The starting design was an 81-residue helical minibinder set against EthD, an ethyl tert-butyl ether degradation protein from Pseudomonadota. Every structure described here, and every gain, loss or tie, was a computational estimate and not a measurement.

Target sequence: MIKVTALYRWREGATFNHDYYHGEHMRIARAALQPLGLLRLESDRVLYPGEPRPGQVVALTNAFFGNLTQAQTAAKQTAAVLMADVPNYTNIAPESYIAQLNEHSLTTAA

Starting binder sequence: SSEFEKLFLNFKENYDVYKEFVENYIKDKKVLAEIIDELEREGIDKKSLEKFLKKVLKASKFKNYEDLLKHFLQLARILNQ

Predicted complex (target, then binder):
């Protein structure tokens, strides 16, 4: 399984609307990605005891696909639509990567 | 800058994607048409791309050129992966 992550690092002068990101942006993302083989979609608000410091991740999205080709195609085909929505919730440009998911069982054998 | 040079090369190669990005981003169809028509008439070079980015900035929610450039560079990175 392949995971595509987009993440947002805090900086001086940053703003981030978490309600829009987890609501409307995720609705847009799900609608765009679902026809392209999306298996799972997660979005995180990173929790800090106080205000985030510059460089710290404040939010991220994980999108999951069956293989690398599907993930790359989906990212490229939706990039214009999804990136166009970013200014509606933040002035931070996201960073992204594509990774091989290695899931580990929590169930002890026996 | 070296980042602008990387953007220029990617923009030239992937113009249709950047056009779609701007079309989804700028809601005023008359402003959008003016920006696109000017770039396409002039042809894509470093001067016309810089003018295009400045016009997109004026028509957008981006507060400064650096933020706009970073978003375009991220689009370039996605297209190269």
């Amino acid at each position: 399984m392949i995971k595509v992550t987009a993440l947002y690092r805090w900086r001086e002068g940053a703003t981030f609307n978490h309600d829009y990101y987890h609501g409307e942006h995720m609705r847009i993302a799900r609608a765009a990605l679902q026809p392209l083989g999306l298996l799972r979609l997660e979005s995180d608000r990173v929790l800090y005891p106080g205000e985030p410091r510059p460089g710290q991740v404040v939010a991220l999205t994980n999108a999951f696909f069956g293989n690398l080709t599907q993930a790359q195609t989906a990212a490229k085909q939706t990039a214009a639509v999804l990136m166009a929505d970013v200014p509606n919730y933040t002035n931070i440009a996201p960073e992204s990567y594509i990774a091989q998911l290695n899931e580990h069982s929590l169930t002890t054998a026996a | 800058s070296s980042e602008f040079e990387k953007l220029f090369l990617n923009f030239k190669e992937n113009y249709d994607v950047y056009k779609e990005f701007v079309e989804n981003y700028i809601k005023d169809k008359k402003v959008l048409a003016e920006i696109i028509d000017e770039l396409e008439r002039e042809g894509i070079d470093k001067k016309s791309l810089e003018k295009f980015l400045k016009k997109v900035l004026k028509a957008s929610k981006f507060k400064n050129y650096e933020d706009l450039l970073k978003h375009f560079l991220q689009l370039a990175r996605i297209l190269n992966q």

The binder sat mainly on its first and fourth helices. From helix 1, Glu20, Phe21, Asn24 and Tyr25 covered a nonpolar helical stretch of the target made of Ala80, Val81, Met83, Ala84 and Pro87. In a binder loop, Lys61 hydrogen-bonded to target Asn88 and Phe62 leaned on Pro87. Along helix 4, Asp67 formed a salt bridge with target Arg11, while the binder's His71, Gln74, Leu75 and Ile78 lay across the target's helical surface and the adjoining loop and strand. The binder's terminal Gln81 reached target Lys76 and Ile98.

Round 1 tried Val17→Met in helix 1, where the valine only grazed target Ala80. Predicted binding dropped sharply, and the starting design remained the current lead. The variant could not be placed on the target with confidence, so crowding by the longer methionine was only a possible explanation.

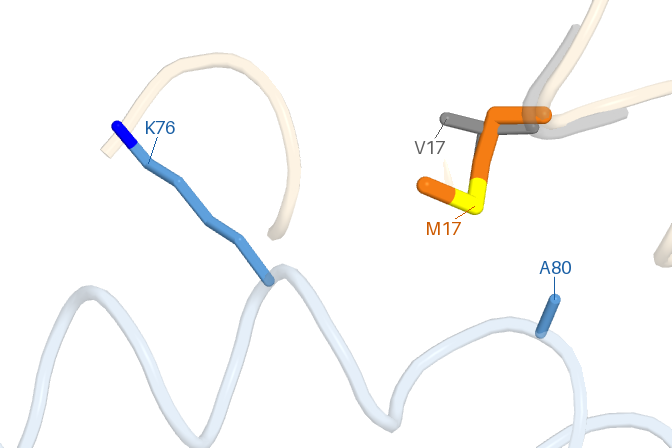
Val17→Met beside target Lys76 and Ala80, with the old side chain in gray, the new one in orange and target residues in blue. Only one of the repeated predictions is pictured each time, with dashes for its possible hydrogen bonds; the discussion ignores those that don't recur across predictions.

Round 2 made Lys61→Asn, replacing the loop lysine that hydrogen-bonded to target Asn88. Once the swap was made, the modelled interaction was undermined. Asparagine found no lasting partner, and in helix 1 Asn24 came off target Val81 and Tyr25 off target Ala84. Although asparagine can form hydrogen bonds, it probably lacked the reach for this one.

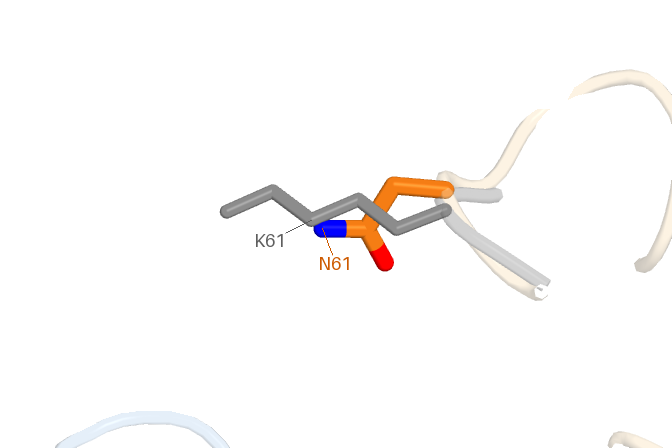
Lys61→Asn, with the old binder laid onto the new pose and no target residue near enough to draw.

In round 3, Lys70→Met removed a positive charge on helix 4 that sat close to the target's similarly charged Arg11. The outcome was a large loss of predicted binding. Methionine only brushed target Ala93. Some contacts formed elsewhere, but the binder lost its hydrogen bonds from Gln74 to target Ser96 and from the Gln81 backbone to target Lys76. That rearrangement may have cost more than any relief of repulsion returned.

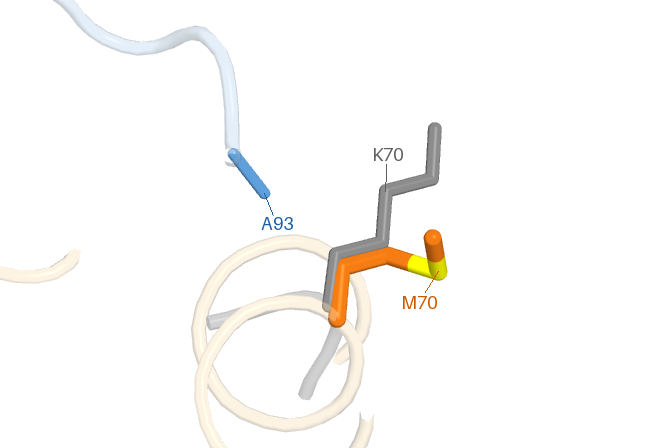
Lys70→Met beside target Ala93.

Round 4 brought Gln81→Leu to the binder's terminus, where glutamine rested on target Ile98 and made a backbone hydrogen bond to Lys76. Under this swap, the computed interface became much weaker. Leucine still met Ile98, but its backbone bond went to target Gln72, and the distant link from binder Lys61 to target Asn88 disappeared. This suggested a shift in how the whole binder sat.

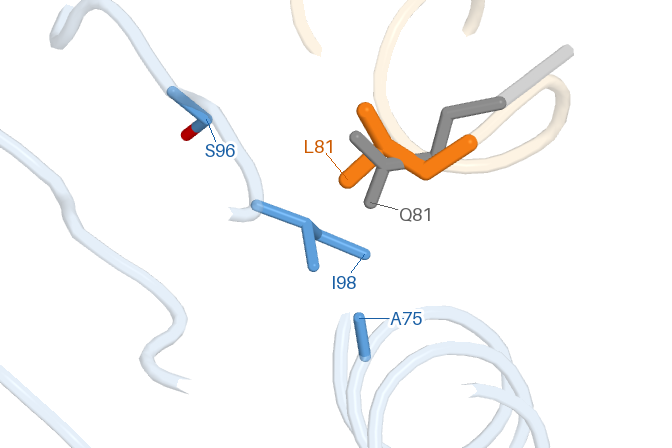
Gln81→Leu with target Ala75, Ser96 and Ile98.

Round 5 tested Leu79→Lys, at a helix 4 residue in glancing contact with target Lys76. Given this swap, the binder was expected to bind worse than the current lead. The lysine touched Lys76 just as lightly, so the contacts explained little. Leucine's nonpolar bulk may have helped support the end of the helix.

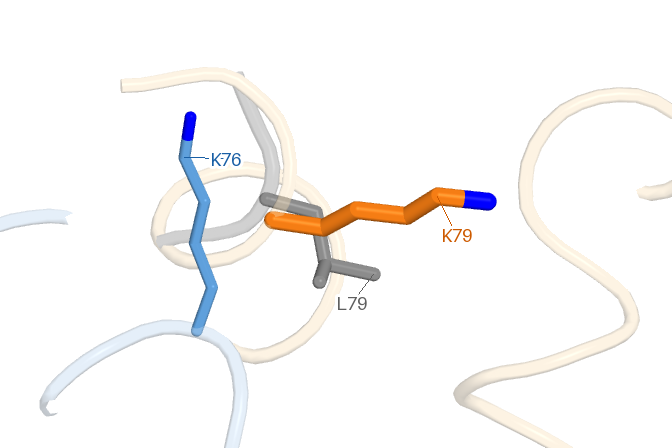
Leu79→Lys next to target Lys76.

Round 6 tried Glu20→Tyr in helix 1, where glutamate lay against target Ala80. Binding fell steeply, per the model. The tyrosine covered both Ala80 and Val81, but binder Phe21 lost Ala80, binder Asn24 moved from Val81 to Ala84, and binder Phe62 left Pro87. The large ring seemed to win its place by unseating other parts of the interface.

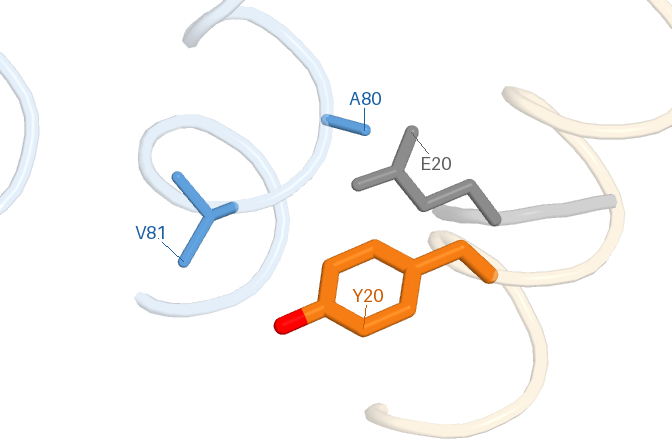
Glu20→Tyr with target Ala80 and Val81.

Round 7 made Ile78→Leu in helix 4, where isoleucine sat on target Ala75 and Ala79. With the swap in place, the predicted interaction was badly undermined. Leucine traded Ala75 for target Met83, and the binder's Glu20, Asn24 and Gln81 slipped off target Ala80, Val81 and Ile98, respectively. Since the two side chains are the same size, shape was the likely cause: isoleucine branches nearer the backbone and may have fitted the small alanines more closely.

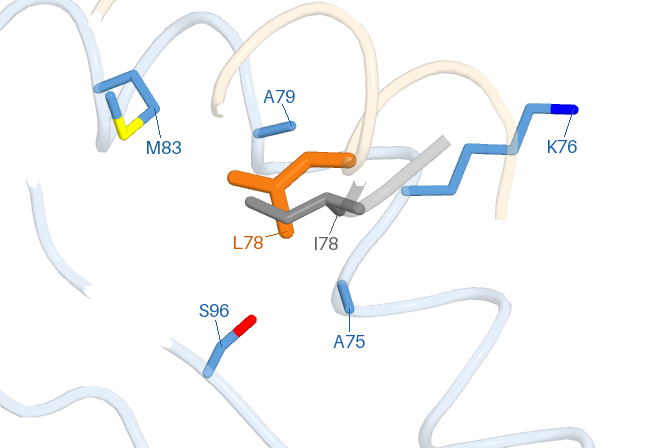
Ile78→Leu among target Ala75, Lys76, Ala79, Met83 and Ser96.

In round 8, Phe21→Tyr added a hydroxyl to the helix 1 ring that lay over target Ala80, Met83 and Ala84. The outcome was a large gain in predicted binding, and this variant became the current lead. Tyrosine kept the same partners, while binder His71 left target Met83 and gained a hydrogen bond to the backbone of target Asn91. The hydroxyl may have adjusted the local fit, though it showed no bond of its own to the target.

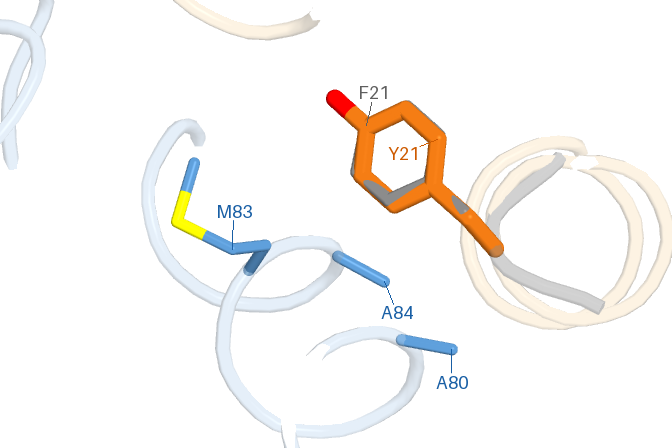
Phe21→Tyr over target Ala80, Met83 and Ala84.

Round 9 applied Leu79→Lys to the Tyr21 design, in which the leucine rested more fully on target Lys76. Under this swap, the modelled interface became far weaker. Lysine only skimmed Lys76. Despite some new packing elsewhere, binder His71 lost its bond to target Asn91 and binder Ile78 lost target Met83. A charged residue was probably a poor substitute for leucine against the hydrocarbon stem of Lys76.

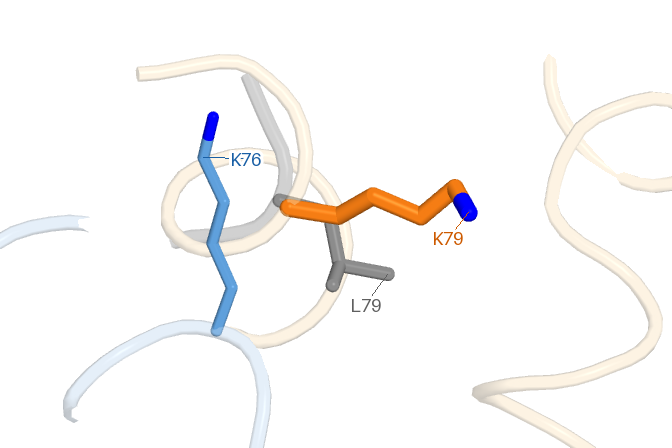
Leu79→Lys beside target Lys76.

Round 10 tested His71→Thr in helix 4, where histidine nestled against target Val86 and Ala93 and hydrogen-bonded to the Asn91 backbone. Given threonine, the binder was expected to bind far worse, and no reliable bound arrangement emerged. The short, branched side chain presumably could neither fill the ring's space nor reach the target's loop.

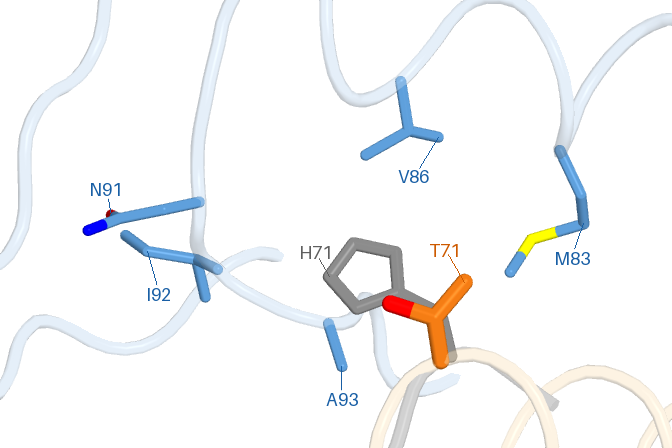
His71→Thr with target Met83, Val86, Asn91, Ile92 and Ala93.

Round 11 tried Gln81→Leu on the Tyr21 design, whose glutamine still touched target Ile98 and made a backbone bond to Lys76. Predicted binding rose, and the swap joined Tyr21 in the current lead. Leucine lay on the target strand at Ser96 and Ile98, with a backbone hydrogen bond to Gln72. Binder His71 moved its hydrogen bond from the backbone of target Asn91 to that of Met83. Unlike in round 4, binder Lys61 held on to target Asn88. Only position 21 distinguished the two backgrounds, so tyrosine may have seated the binder in a way that let the leucine help.

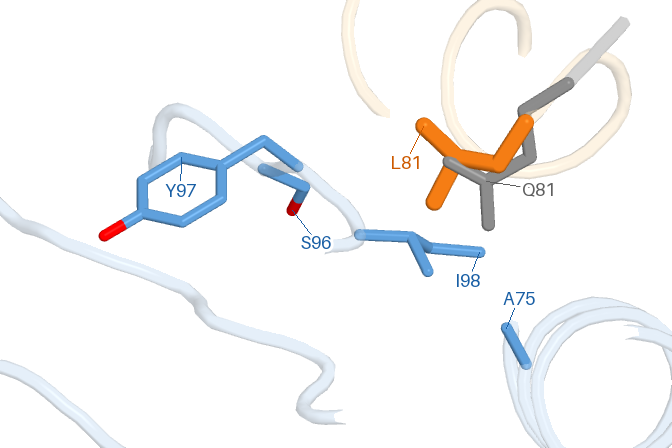
Gln81→Leu with target Ala75, Ser96, Tyr97 and Ile98.

Round 12 made Tyr25→Leu in helix 1, where the ring covered target Ala84 and Pro87. Once it was made, the computed interaction was strengthened, and the current lead now carried Phe21→Tyr + Tyr25→Leu + Gln81→Leu. Leucine kept both partners. Among other shifts, binder His71 regained target Ala93 while losing its bond to the Met83 backbone, and binder Gln74 settled onto Met83. A smaller nonpolar side chain apparently sufficed here and may have eased the fit of helix 4.

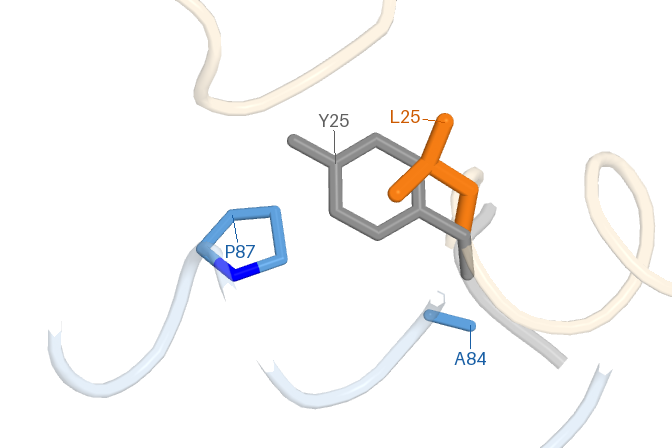
Tyr25→Leu against target Ala84 and Pro87.

In round 13, Asp67→Tyr replaced the helix 4 aspartate that paired with target Arg11. The result was a loss of predicted binding. Tyrosine leaned on target Asn91 instead, and binder Leu25 lost target Pro87. The new packing likely did not repay the salt bridge, whose negative charge may also have offset the nearby binder Lys70.

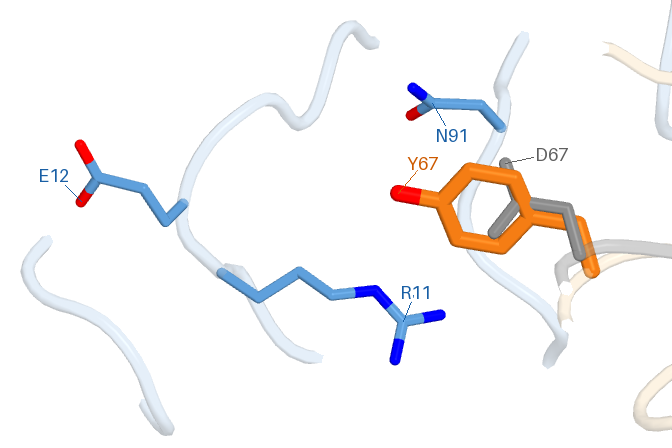
Asp67→Tyr with target Arg11, Glu12 and Asn91.

Round 14 introduced Leu81→Met. In the current lead, this leucine touched target Ile98 and made backbone hydrogen bonds to Gln72 and Lys76. Under the swap, the modelled interface became neither clearly stronger nor weaker, and leucine stayed. Methionine retained Ile98 and the Gln72 bond, suggesting that another nonpolar chain could do much the same job.

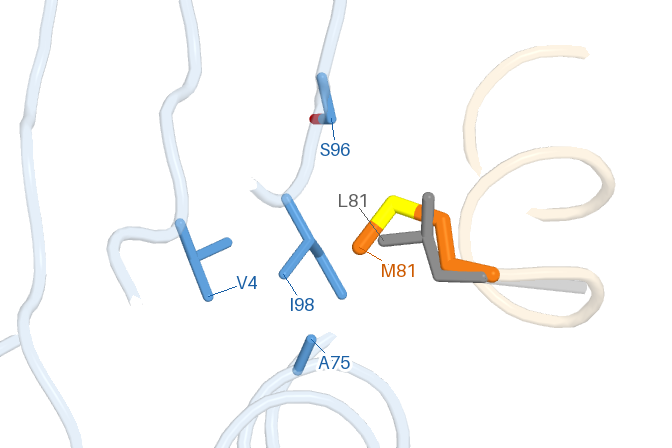
Leu81→Met with target Val4, Ala75, Ser96 and Ile98.

Round 15 tested Lys61→His at the loop position bonded to target Asn88. Given histidine, the binder was expected to bind worse. Like asparagine before it, histidine kept no consistent contact with the target, and this time nothing else shifted. Both results pointed to lysine's length and flexibility as the means of reaching Asn88.

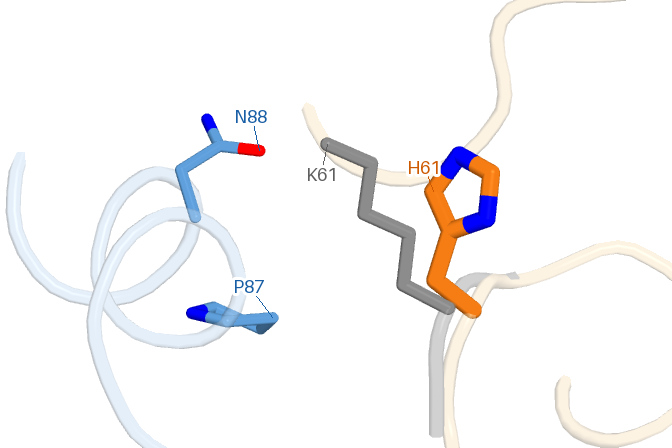
Lys61→His near target Pro87 and Asn88.

Round 16 tried Leu39→Val in helix 2, at a residue with no persistent target contact. Binding held about steady, per the model, and the swap was not carried forward. Valine also stayed clear of the target, which probably explained why the smaller side chain mattered so little.

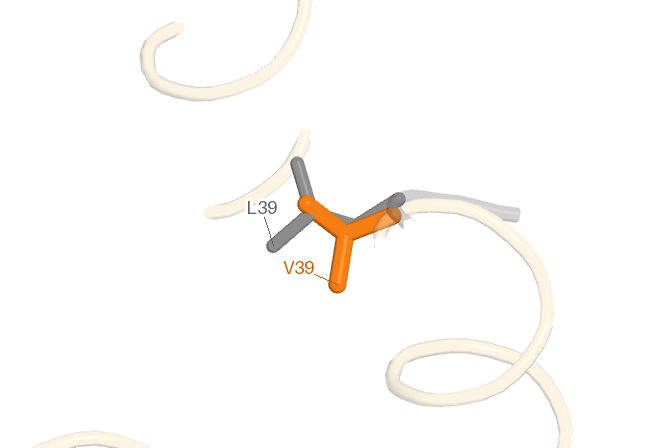
Leu39→Val, with no target residue close enough to draw.

Round 17 made Tyr21→Phe, taking the hydroxyl off the ring that covered target Ala80, Met83 and Ala84. After the swap, the predicted interaction was severely undermined. Phenylalanine touched the same residues, so the contacts did not explain the difference. The result agreed with round 8 and showed that the computed preference for tyrosine survived the swaps at binder positions 25 and 81.

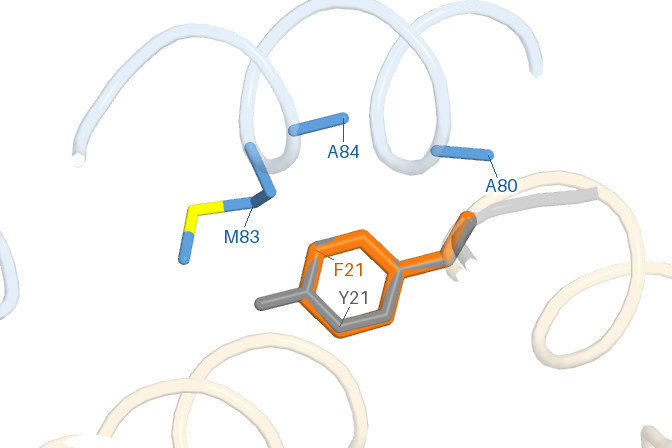
Tyr21→Phe over target Ala80, Met83 and Ala84.

In round 18, Leu81→Thr put a small polar residue where leucine met target Ile98 and made backbone bonds to Gln72 and Lys76. The outcome was no real change in predicted binding, and the current lead stood. Threonine rested against Gln72 and Ile98 and kept the backbone bond to Lys76. A large hydrophobic side chain therefore seemed unnecessary at the terminus.

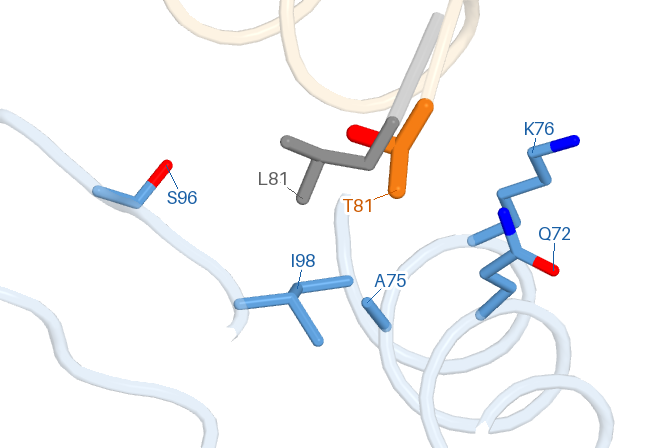
Leu81→Thr with target Gln72, Ala75, Lys76, Ser96 and Ile98.

Round 19 introduced Leu79→Glu at the helix 4 leucine lying against target Lys76. Under this swap, the computed interface became much weaker. Glutamate still lay against Lys76 but formed no salt bridge. With both charges disfavored at this position, the likelier cause was the loss of leucine's nonpolar character, rather than the sign of the charge.

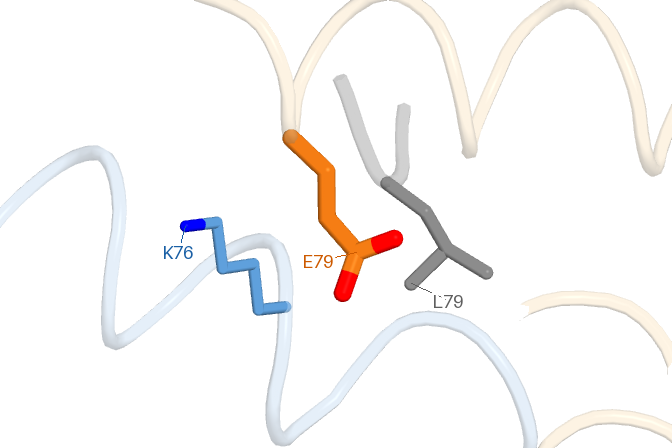
Leu79→Glu next to target Lys76.

The best design overall was the one from round 12, Phe21→Tyr + Tyr25→Leu + Gln81→Leu. It was predicted to bind far better than the start, and its interface was modelled with confidence.

Final binder sequence: SSEFEKLFLNFKENYDVYKEYVENLIKDKKVLAEIIDELEREGIDKKSLEKFLKKVLKASKFKNYEDLLKHFLQLARILNL

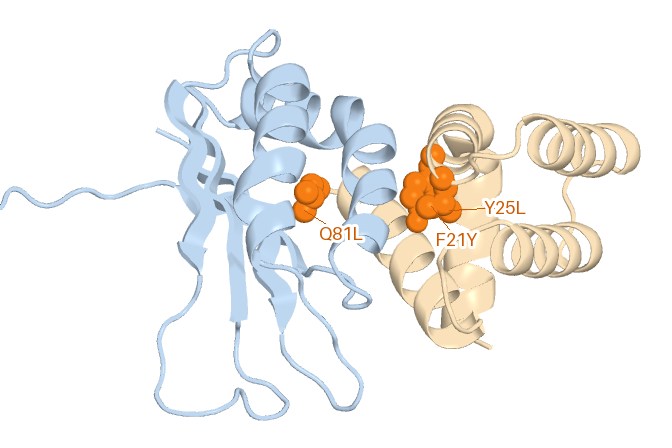
The whole final complex, with the target in pale blue, the binder in pale orange and the side chains that differ from the start as orange spheres.

The predictions favored a binder that fitted closely over the target's alanine-rich helical surface around Met83. On binder helix 1, that meant tyrosine over phenylalanine at 21, the clearest gain, and leucine over tyrosine at 25. On helix 4, it meant histidine at 71 against target Val86 and the Asn91 to Ala93 loop, isoleucine at 78 over target Ala75 and Ala79, and an uncharged leucine at 79 beside target Lys76. At the polar edge, they favored the binder's long Lys61 for target Asn88 and its acidic Asp67 for target Arg11, with binder Lys70 kept despite its charge. The binder's Phe62, Gln74 and Leu75 also lay in the interface but were never varied.

Binder position 81 accepted leucine, methionine or threonine about equally near target Ile98, although leucine beat glutamine only with Tyr21 present. The predictions argued against bulkier residues at binder positions 17 and 20, shorter ones at 61 and 71, different branching at 78, either charge at 79, and trading the charges at 67 or 70 for hydrophobic bulk.